The target is a putative toxin-antitoxin system toxin component of the PIN family, from Gammaproteobacteria.

Target sequence: MAIKVVVDTNVLVAGLIGGKGPNREILRRCLEGELQPCVGNALYMEYQDLLNRENIQALCKQTSVTLMEFLDGFAQVCTPVDARYLWRPNLTDEADNHVVELAIAAGATYIITNNVNDFARAELKHLGYEVITPEQILRLLRA

Starting minibinder sequence: MTQEEFKKLKKIVKEKLKEIEKSDDVSYIYYLVFQVRNIGKIVLSDEEASEESKKEMKKLLKKADKYKVSPEELKEFLEKN

Computed backbone of the complex, before any changes:
Amino acid sequence: MAIKVVVDTNVLVAGLIGGKGPNREILRRCLEGELQPCVGNALYMEYQDLLNRENIQALCKQTSVTLMEFLDGFAQVCTPVDARYLWRPNLTDEADNHVVELAIAAGATYIITNNVNDFARAELKHLGYEVITPEQILRLLRA
Amino acid sequence: MTQEEFKKLKKIVKEKLKEIEKSDDVSYIYYLVFQVRNIGKIVLSDEEASEESKKEMKKLLKKADKYKVSPEELKEFLEKN
Repeated sequence: MAIKVVVDTNVLVAGLIGGKGPNREILRRCLEGELQPCVGNALYMEYQDLLNRENIQALCKQTSVTLMEFLDGFAQVCTPVDARYLWRPNLTDEADNHVVELAIAAGATYIITNNVNDFARAELKHLGYEVITPEQILRLLRA
Repeated sequence: MTQEEFKKLKKIVKEKLKEIEKSDDVSYIYYLVFQVRNIGKIVLSDEEASEESKKEMKKLLKKADKYKVSPEELKEFLEKN
């Protein structure tokens, strides 16, 4: 069974900017099926918003169209969220930590992020997921 | 899902597919495609949805196939860049 994860936006963007490295390896493992990424509307829009910024496109050395094509293909390997989550049009994207909400709704084991401190306010033990860096999860997968 | 729930999802998918055809905004098109595919996955994985409902949804989803990028193409992209 693939390990269900939520890939924080900083990991996706870093994996597209740089060459070899832990962030890119996370993306590769998602595409290969070892990691099962989850995505919802809020996270997808955040991915799109960042990849549409001119400075991000310059760092990636890619056009907007190419980055949207990558994002579309990445989303296709993602598992959709629980139907209840998709049926809740009142869920606001700006007030809550949408990555944490997605992880809870999807039953994800890990949130993969370079910024673990962004999640310090959440009570991780009570939410069923762990916050982990790309390097840390890759170490677990080698074990 | 019930037939009534399916009819609501079908209507939503049809409206999004029409909006895709009208738009010149690449990001907006891909966002709508993302939503259409997610609704499709929900219908096709629902064990209580009728076979007729699943066939109707598959037909609608084919209209989004022209925007599809394969996982192999993405792996090549990561290798090259």

All structures and binding outcomes here are computational predictions, and none has been measured.

After Asn38Gln, the binder is predicted to gain affinity over the starting design. Asn38, in binder helix 2, only grazes target Pro80, whereas glutamine hydrogen-bonds to the backbone of target Val39. The extra methylene probably brings the amide within reach. This design becomes the incumbent, on which further edits are made.

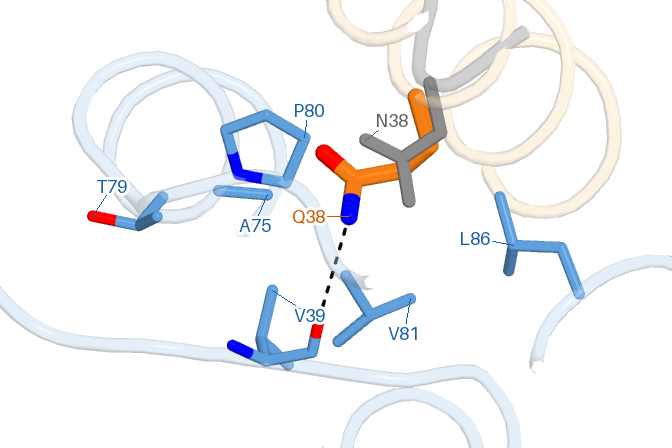
Asn38Gln near target Val39 and Pro80, with the old side chain gray, the new one orange and target residues blue. These views use one predicted model apiece and draw its polar contacts as dashes; the text counts only contacts that most of the models share.

The Glu5Asp and Phe34Met variant is predicted to bind less tightly than the incumbent. Binder position 5 makes no lasting contact in either form. Phe34, in helix 2, lies against target Val39, Gly40, Asn41, Tyr44 and Ala75, of which methionine keeps only Tyr44. A flexible chain seems a poor substitute for the broad ring, although the edits are not tested separately. Both are dropped.

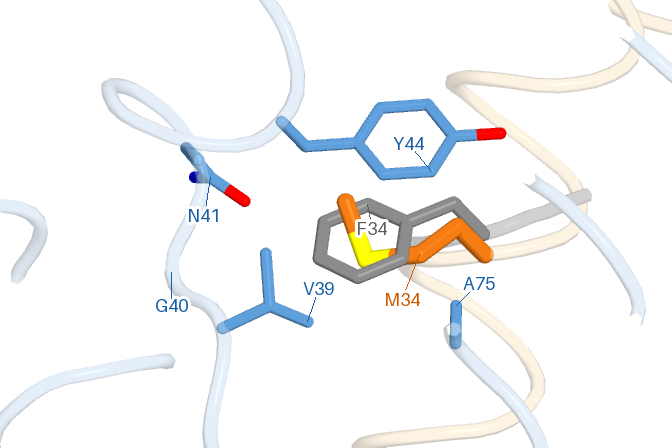
Phe34Met beside target Val39, Asn41, Tyr44 and Ala75.

With Leu74Ala and Glu79Asp, both in helix 4, the complex is expected to form more readily. Alanine retains leucine's contacts with target Leu31, Phe70 and Gly73. Glu79 has no stable partner in the incumbent, and aspartate just brushes target Arg28. Binder Val69 gains a backbone hydrogen bond with target Asp72, and binder Lys75 a salt bridge with target Glu32. The shorter side chains may let the helix settle closer, but neither can be credited alone. Both enter the incumbent.

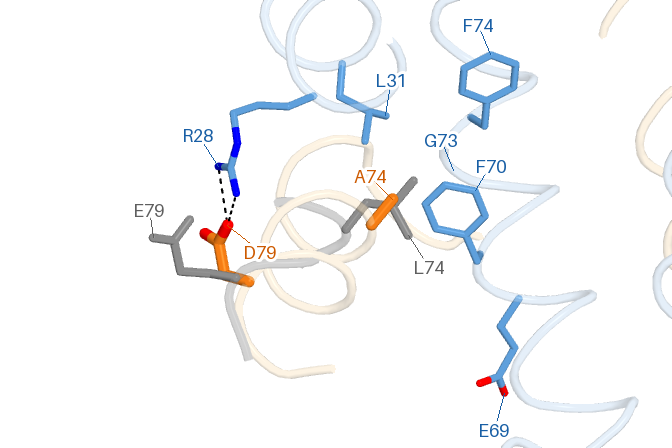
Leu74Ala and Glu79Asp with target Arg28, Leu31, Phe70 and Gly73.

Lys41Arg leaves predicted affinity level with the incumbent's. The lysine, in helix 2, donates hydrogen bonds to the target backbone at Ala75, Gln76 and Cys78. Arginine keeps those to Gln76 and Cys78 and still rests on target Pro80. Either cationic donor appears to suit these carbonyls, and lysine stays.

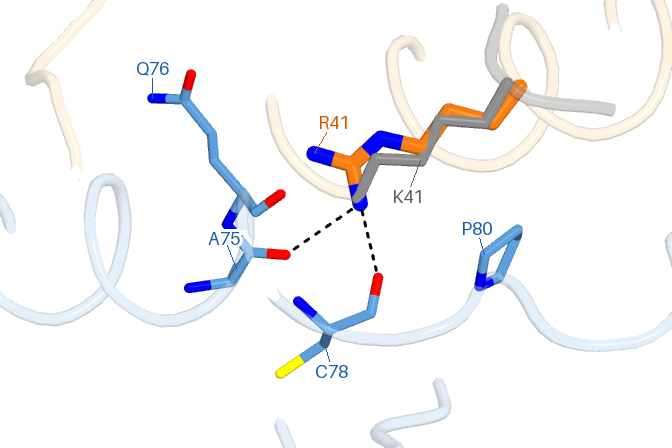
Lys41Arg with target Ala75, Gln76, Cys78 and Pro80.

The Val69Gln design is expected to bind about as well as the incumbent. Both residues at this loop position lie against target Glu69 and Gly73 and make a backbone hydrogen bond with target Gln76, though glutamine loses the one with Asp72. The added amide finds no evident partner, and valine is retained.

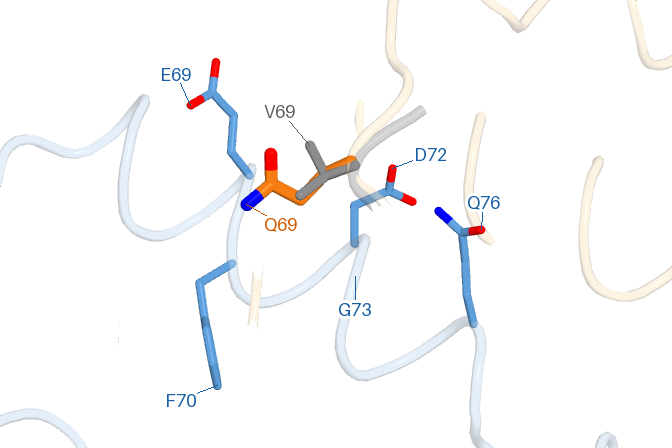
Val69Gln near target Glu69, Asp72, Gly73 and Gln76.

If the binder undergoes Asn81Thr, the complex is predicted to form about as readily as before. This C-terminal residue trades a hydrogen bond to target Gln62 for one to target Arg24, plausibly an even exchange. The edit is not kept.

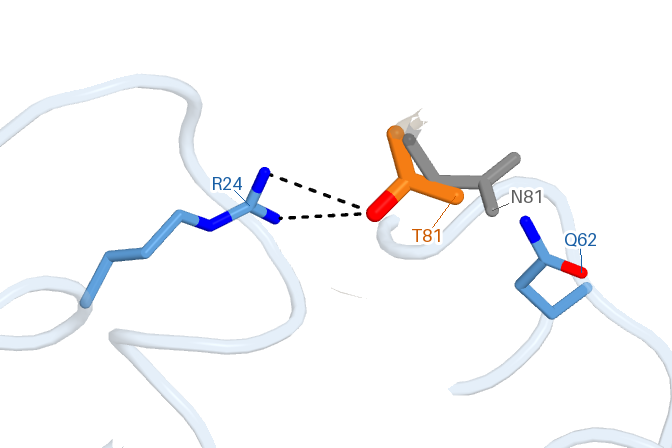
Asn81Thr with target Arg24 and Gln62.

After Asp79Tyr, computed affinity is on a par with the incumbent's. The aspartate's glancing contact with target Arg28 disappears, and the ring finds no settled place on the target. Binder Lys75 also loses its salt bridge to target Glu32, suggesting that this charge pair contributes little. Aspartate remains.

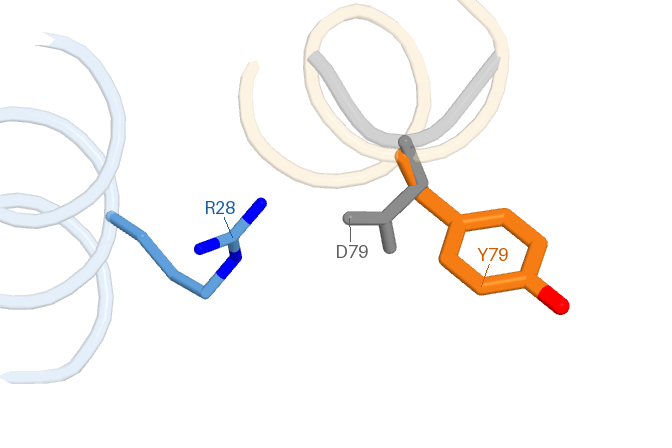
Asp79Tyr beside target Arg28.

The design combining Gln38Trp and Leu78Val is predicted to bind far less tightly than the incumbent. Tryptophan spreads over target Val39, Gly40 and Pro80 through Asp82 but forfeits the hydrogen bond to Val39, while binder Phe34 loses target Gly40 and Asn41. In helix 4, Leu78 nestles against target Leu27, Arg28, Leu31 and Phe70, and the shorter valine no longer reaches either leucine. Crowding at one site, underfilling at the other, or both could be responsible. Neither edit is kept.

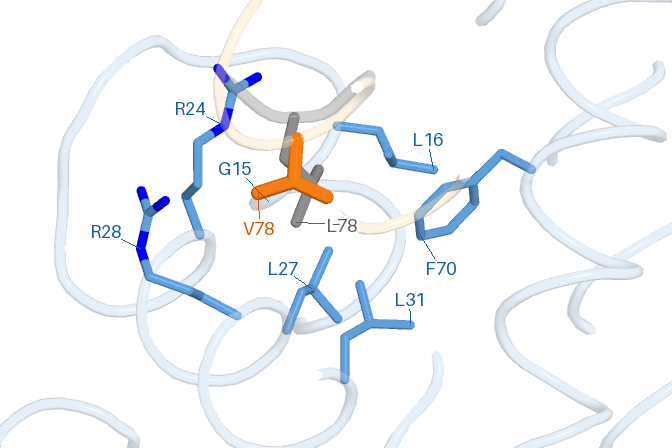
Leu78Val among target Arg24, Leu27, Arg28, Leu31 and Phe70.

With Ala74Glu, the complex is expected to form much less readily. Alanine fits against target Leu31, Phe70 and Gly73, whereas glutamate touches only Phe70, and the adjoining binder loop loses contacts too. Since leucine is accommodated here in the starting design, a charge against a nonpolar surface is a likelier cause than size alone. Alanine stays.

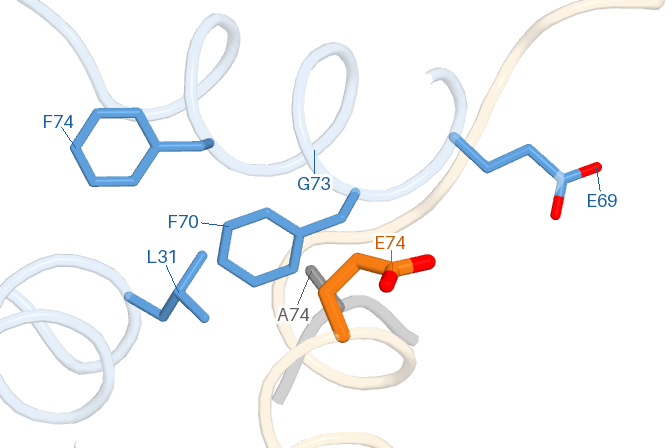
Ala74Glu facing target Leu31, Phe70 and Gly73.

After Tyr30Trp and Leu78Phe, the binder shows a large loss in predicted affinity. Tryptophan, in helix 2, preserves tyrosine's contacts with target Tyr44, Met68, Glu69 and Asp72. Phenylalanine loses target Leu31 and leans on target Arg24. Farther off, binder Val26 parts from target Val65 and Met68, so the added bulk may shift the binder, though which ring matters is unresolved. Both edits are discarded.

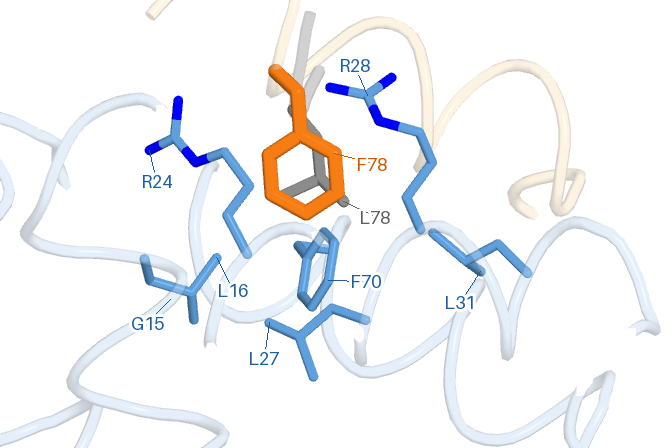
Leu78Phe among target Arg24, Leu27, Leu31 and Phe70.

The Phe34Ile and Ile42Phe variant is expected to bind far more weakly than the incumbent. Isoleucine at position 34 keeps target Tyr44 but exchanges the ring's other partners for Leu71 and Asp72. Farther along helix 2, Ile42 touches target Pro80, Ala83 and Trp87, while phenylalanine holds only Ala83. Contacts also rearrange near the start of the helix, suggesting that the pair alters how it sits. The incumbent stands.

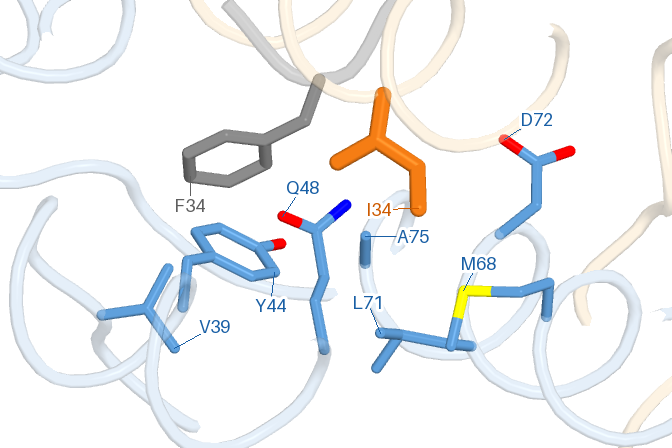
Phe34Ile near target Val39, Tyr44, Leu71 and Asp72.

With Ser27Arg, the modelled complex forms about as readily as the incumbent's. Serine, early in helix 2, hydrogen-bonds to target Asn52. Arginine gives up that bond, lies along target Gln48, Asp49 and Asn52, and forms a salt bridge with Asp49. The cost of ordering and desolvating a long charged chain may cancel the benefit. Serine is retained.

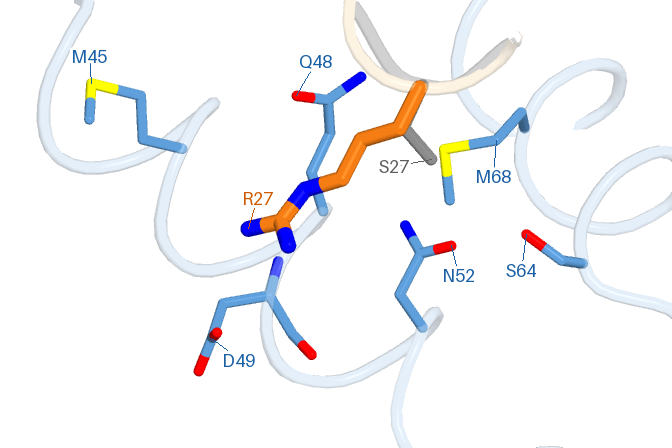
Ser27Arg beside target Gln48, Asp49 and Asn52.

After Leu78Lys, predicted affinity falls far below the incumbent's. The variant cannot be placed reliably on the target, so its contacts are unknown. This single edit does isolate position 78, where a charge is probably incompatible with the hydrophobic patch of target Leu27, Leu31 and Phe70. Leucine stays.

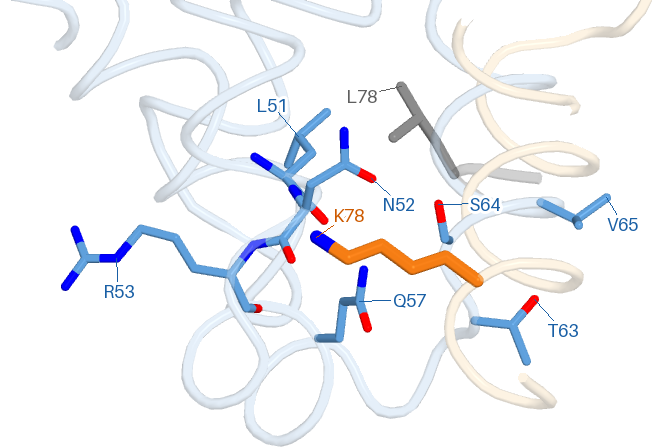
Leu78Lys, with the variant overlaid on the incumbent's pose and target Leu51, Asn52, Arg53 and Val65 drawn.

The Phe77Ile and Leu78Gln design is expected to bind much less tightly than the incumbent. Phe77, in helix 4, ordinarily rests on target Gln62, Thr66 and Phe70, but no dependable binding mode emerges for this variant. Removing the ring while making its neighbor polar plausibly weakens the helix's hydrophobic face, with each edit's share unknown. Both are set aside.

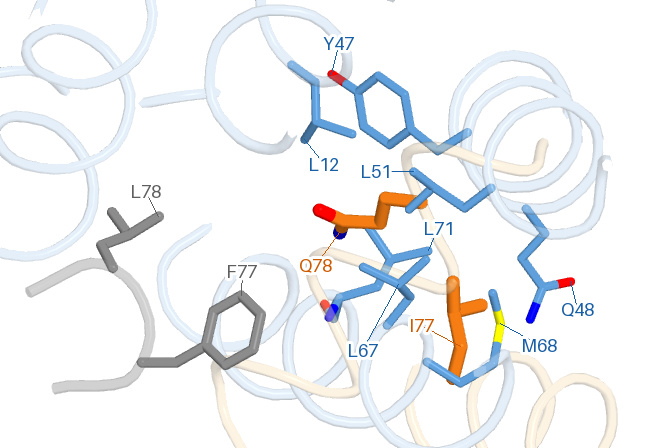
Phe77Ile and Leu78Gln, with the variant overlaid on the incumbent's pose and target Tyr47, Leu51, Leu67 and Met68 drawn.

If the binder undergoes Val26Ile and Lys68Tyr, its complex is predicted to form more readily. Isoleucine, in helix 2, keeps valine's contact with target Val65 but loses Met68. Tyrosine, in the loop, rests on target Gln76 as lysine does. Nearby, binder Val69 gains packing against target Asp72 and binder Pro71 against target Gln76, while binder Tyr30 and Val69 lose backbone hydrogen bonds. These mixed changes do not clearly explain the gain or assign it to either edit. Both pass into the incumbent.

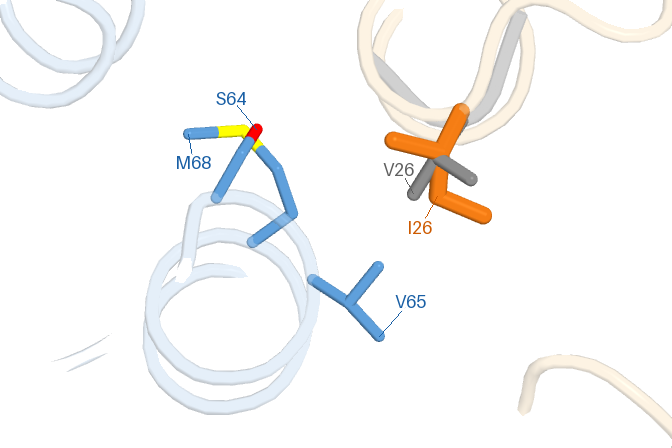
Val26Ile with target Ser64, Val65 and Met68.

Ile26Thr together with Leu78Glu brings a large loss in computed affinity. No trustworthy arrangement of the complex is found. Both edits put polar groups where the incumbent has nonpolar contacts, at target Val65 and at the patch around target Leu27, respectively. By analogy with Leu78Lys, the new charge is the stronger suspect, though threonine may contribute. Neither is adopted.

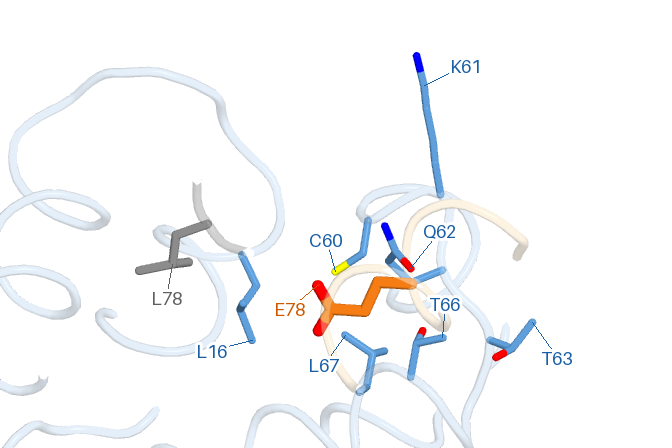
Leu78Glu, with the variant overlaid on the incumbent's pose and target Leu16, Lys61, Gln62 and Thr66 drawn.

The Ser27Arg and Lys75Leu variant is expected to bind about as well as the incumbent. Arginine again exchanges the hydrogen bond to target Asn52 for packing and a salt bridge to target Asp49. In helix 4, leucine keeps lysine's contacts with target Leu31 and Glu32 and adds Arg28, but binder Leu78 loses touch with target Leu31. Gains and losses appear to balance, and the incumbent is unchanged.

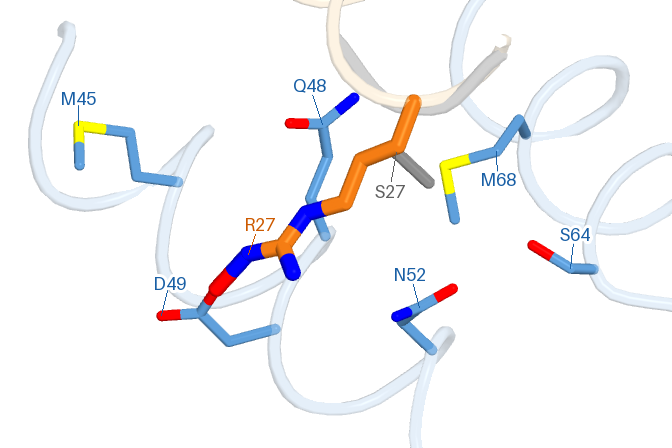
Ser27Arg near target Met45, Gln48, Asp49 and Asn52.

The best design overall carries Val26Ile, Asn38Gln, Lys68Tyr, Leu74Ala and Glu79Asp. It is predicted to bind far better than the starting design, and its interface is modelled with confidence.

Final sequence: MTQEEFKKLKKIVKEKLKEIEKSDDISYIYYLVFQVRQIGKIVLSDEEASEESKKEMKKLLKKADKYYVSPEEAKEFLDKN

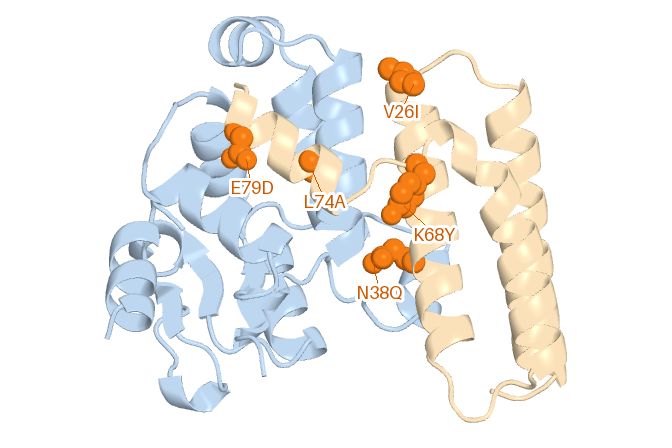
The whole final complex, with the target pale blue, the binder pale orange and side chains that differ from the start as orange spheres.

The predictions favor a binder that holds this target through helices 2 and 4. On helix 4, they favor leucine at position 78 against target Leu27, Leu31 and Phe70, flanked by a nonpolar residue at 74, where alanine suffices, and by Phe77. On helix 2, they favor phenylalanine at 34, a glutamine at 38 that reaches the target backbone, a cationic donor at 41, and the packing of Tyr30 and Ile42. Support for binder positions 30, 34, 42 and 77 comes only from paired edits, as does that for Ile26 with Tyr68.

Binder positions 27, 69, 75, 79 and 81 tolerate the alternatives tried, and an extra salt bridge from 27 brings no predicted gain. The clearest things to avoid are glutamate at 74 and charge at 78. Every design that replaces Leu78, whether with a smaller, larger or more polar residue, is predicted to bind far more weakly.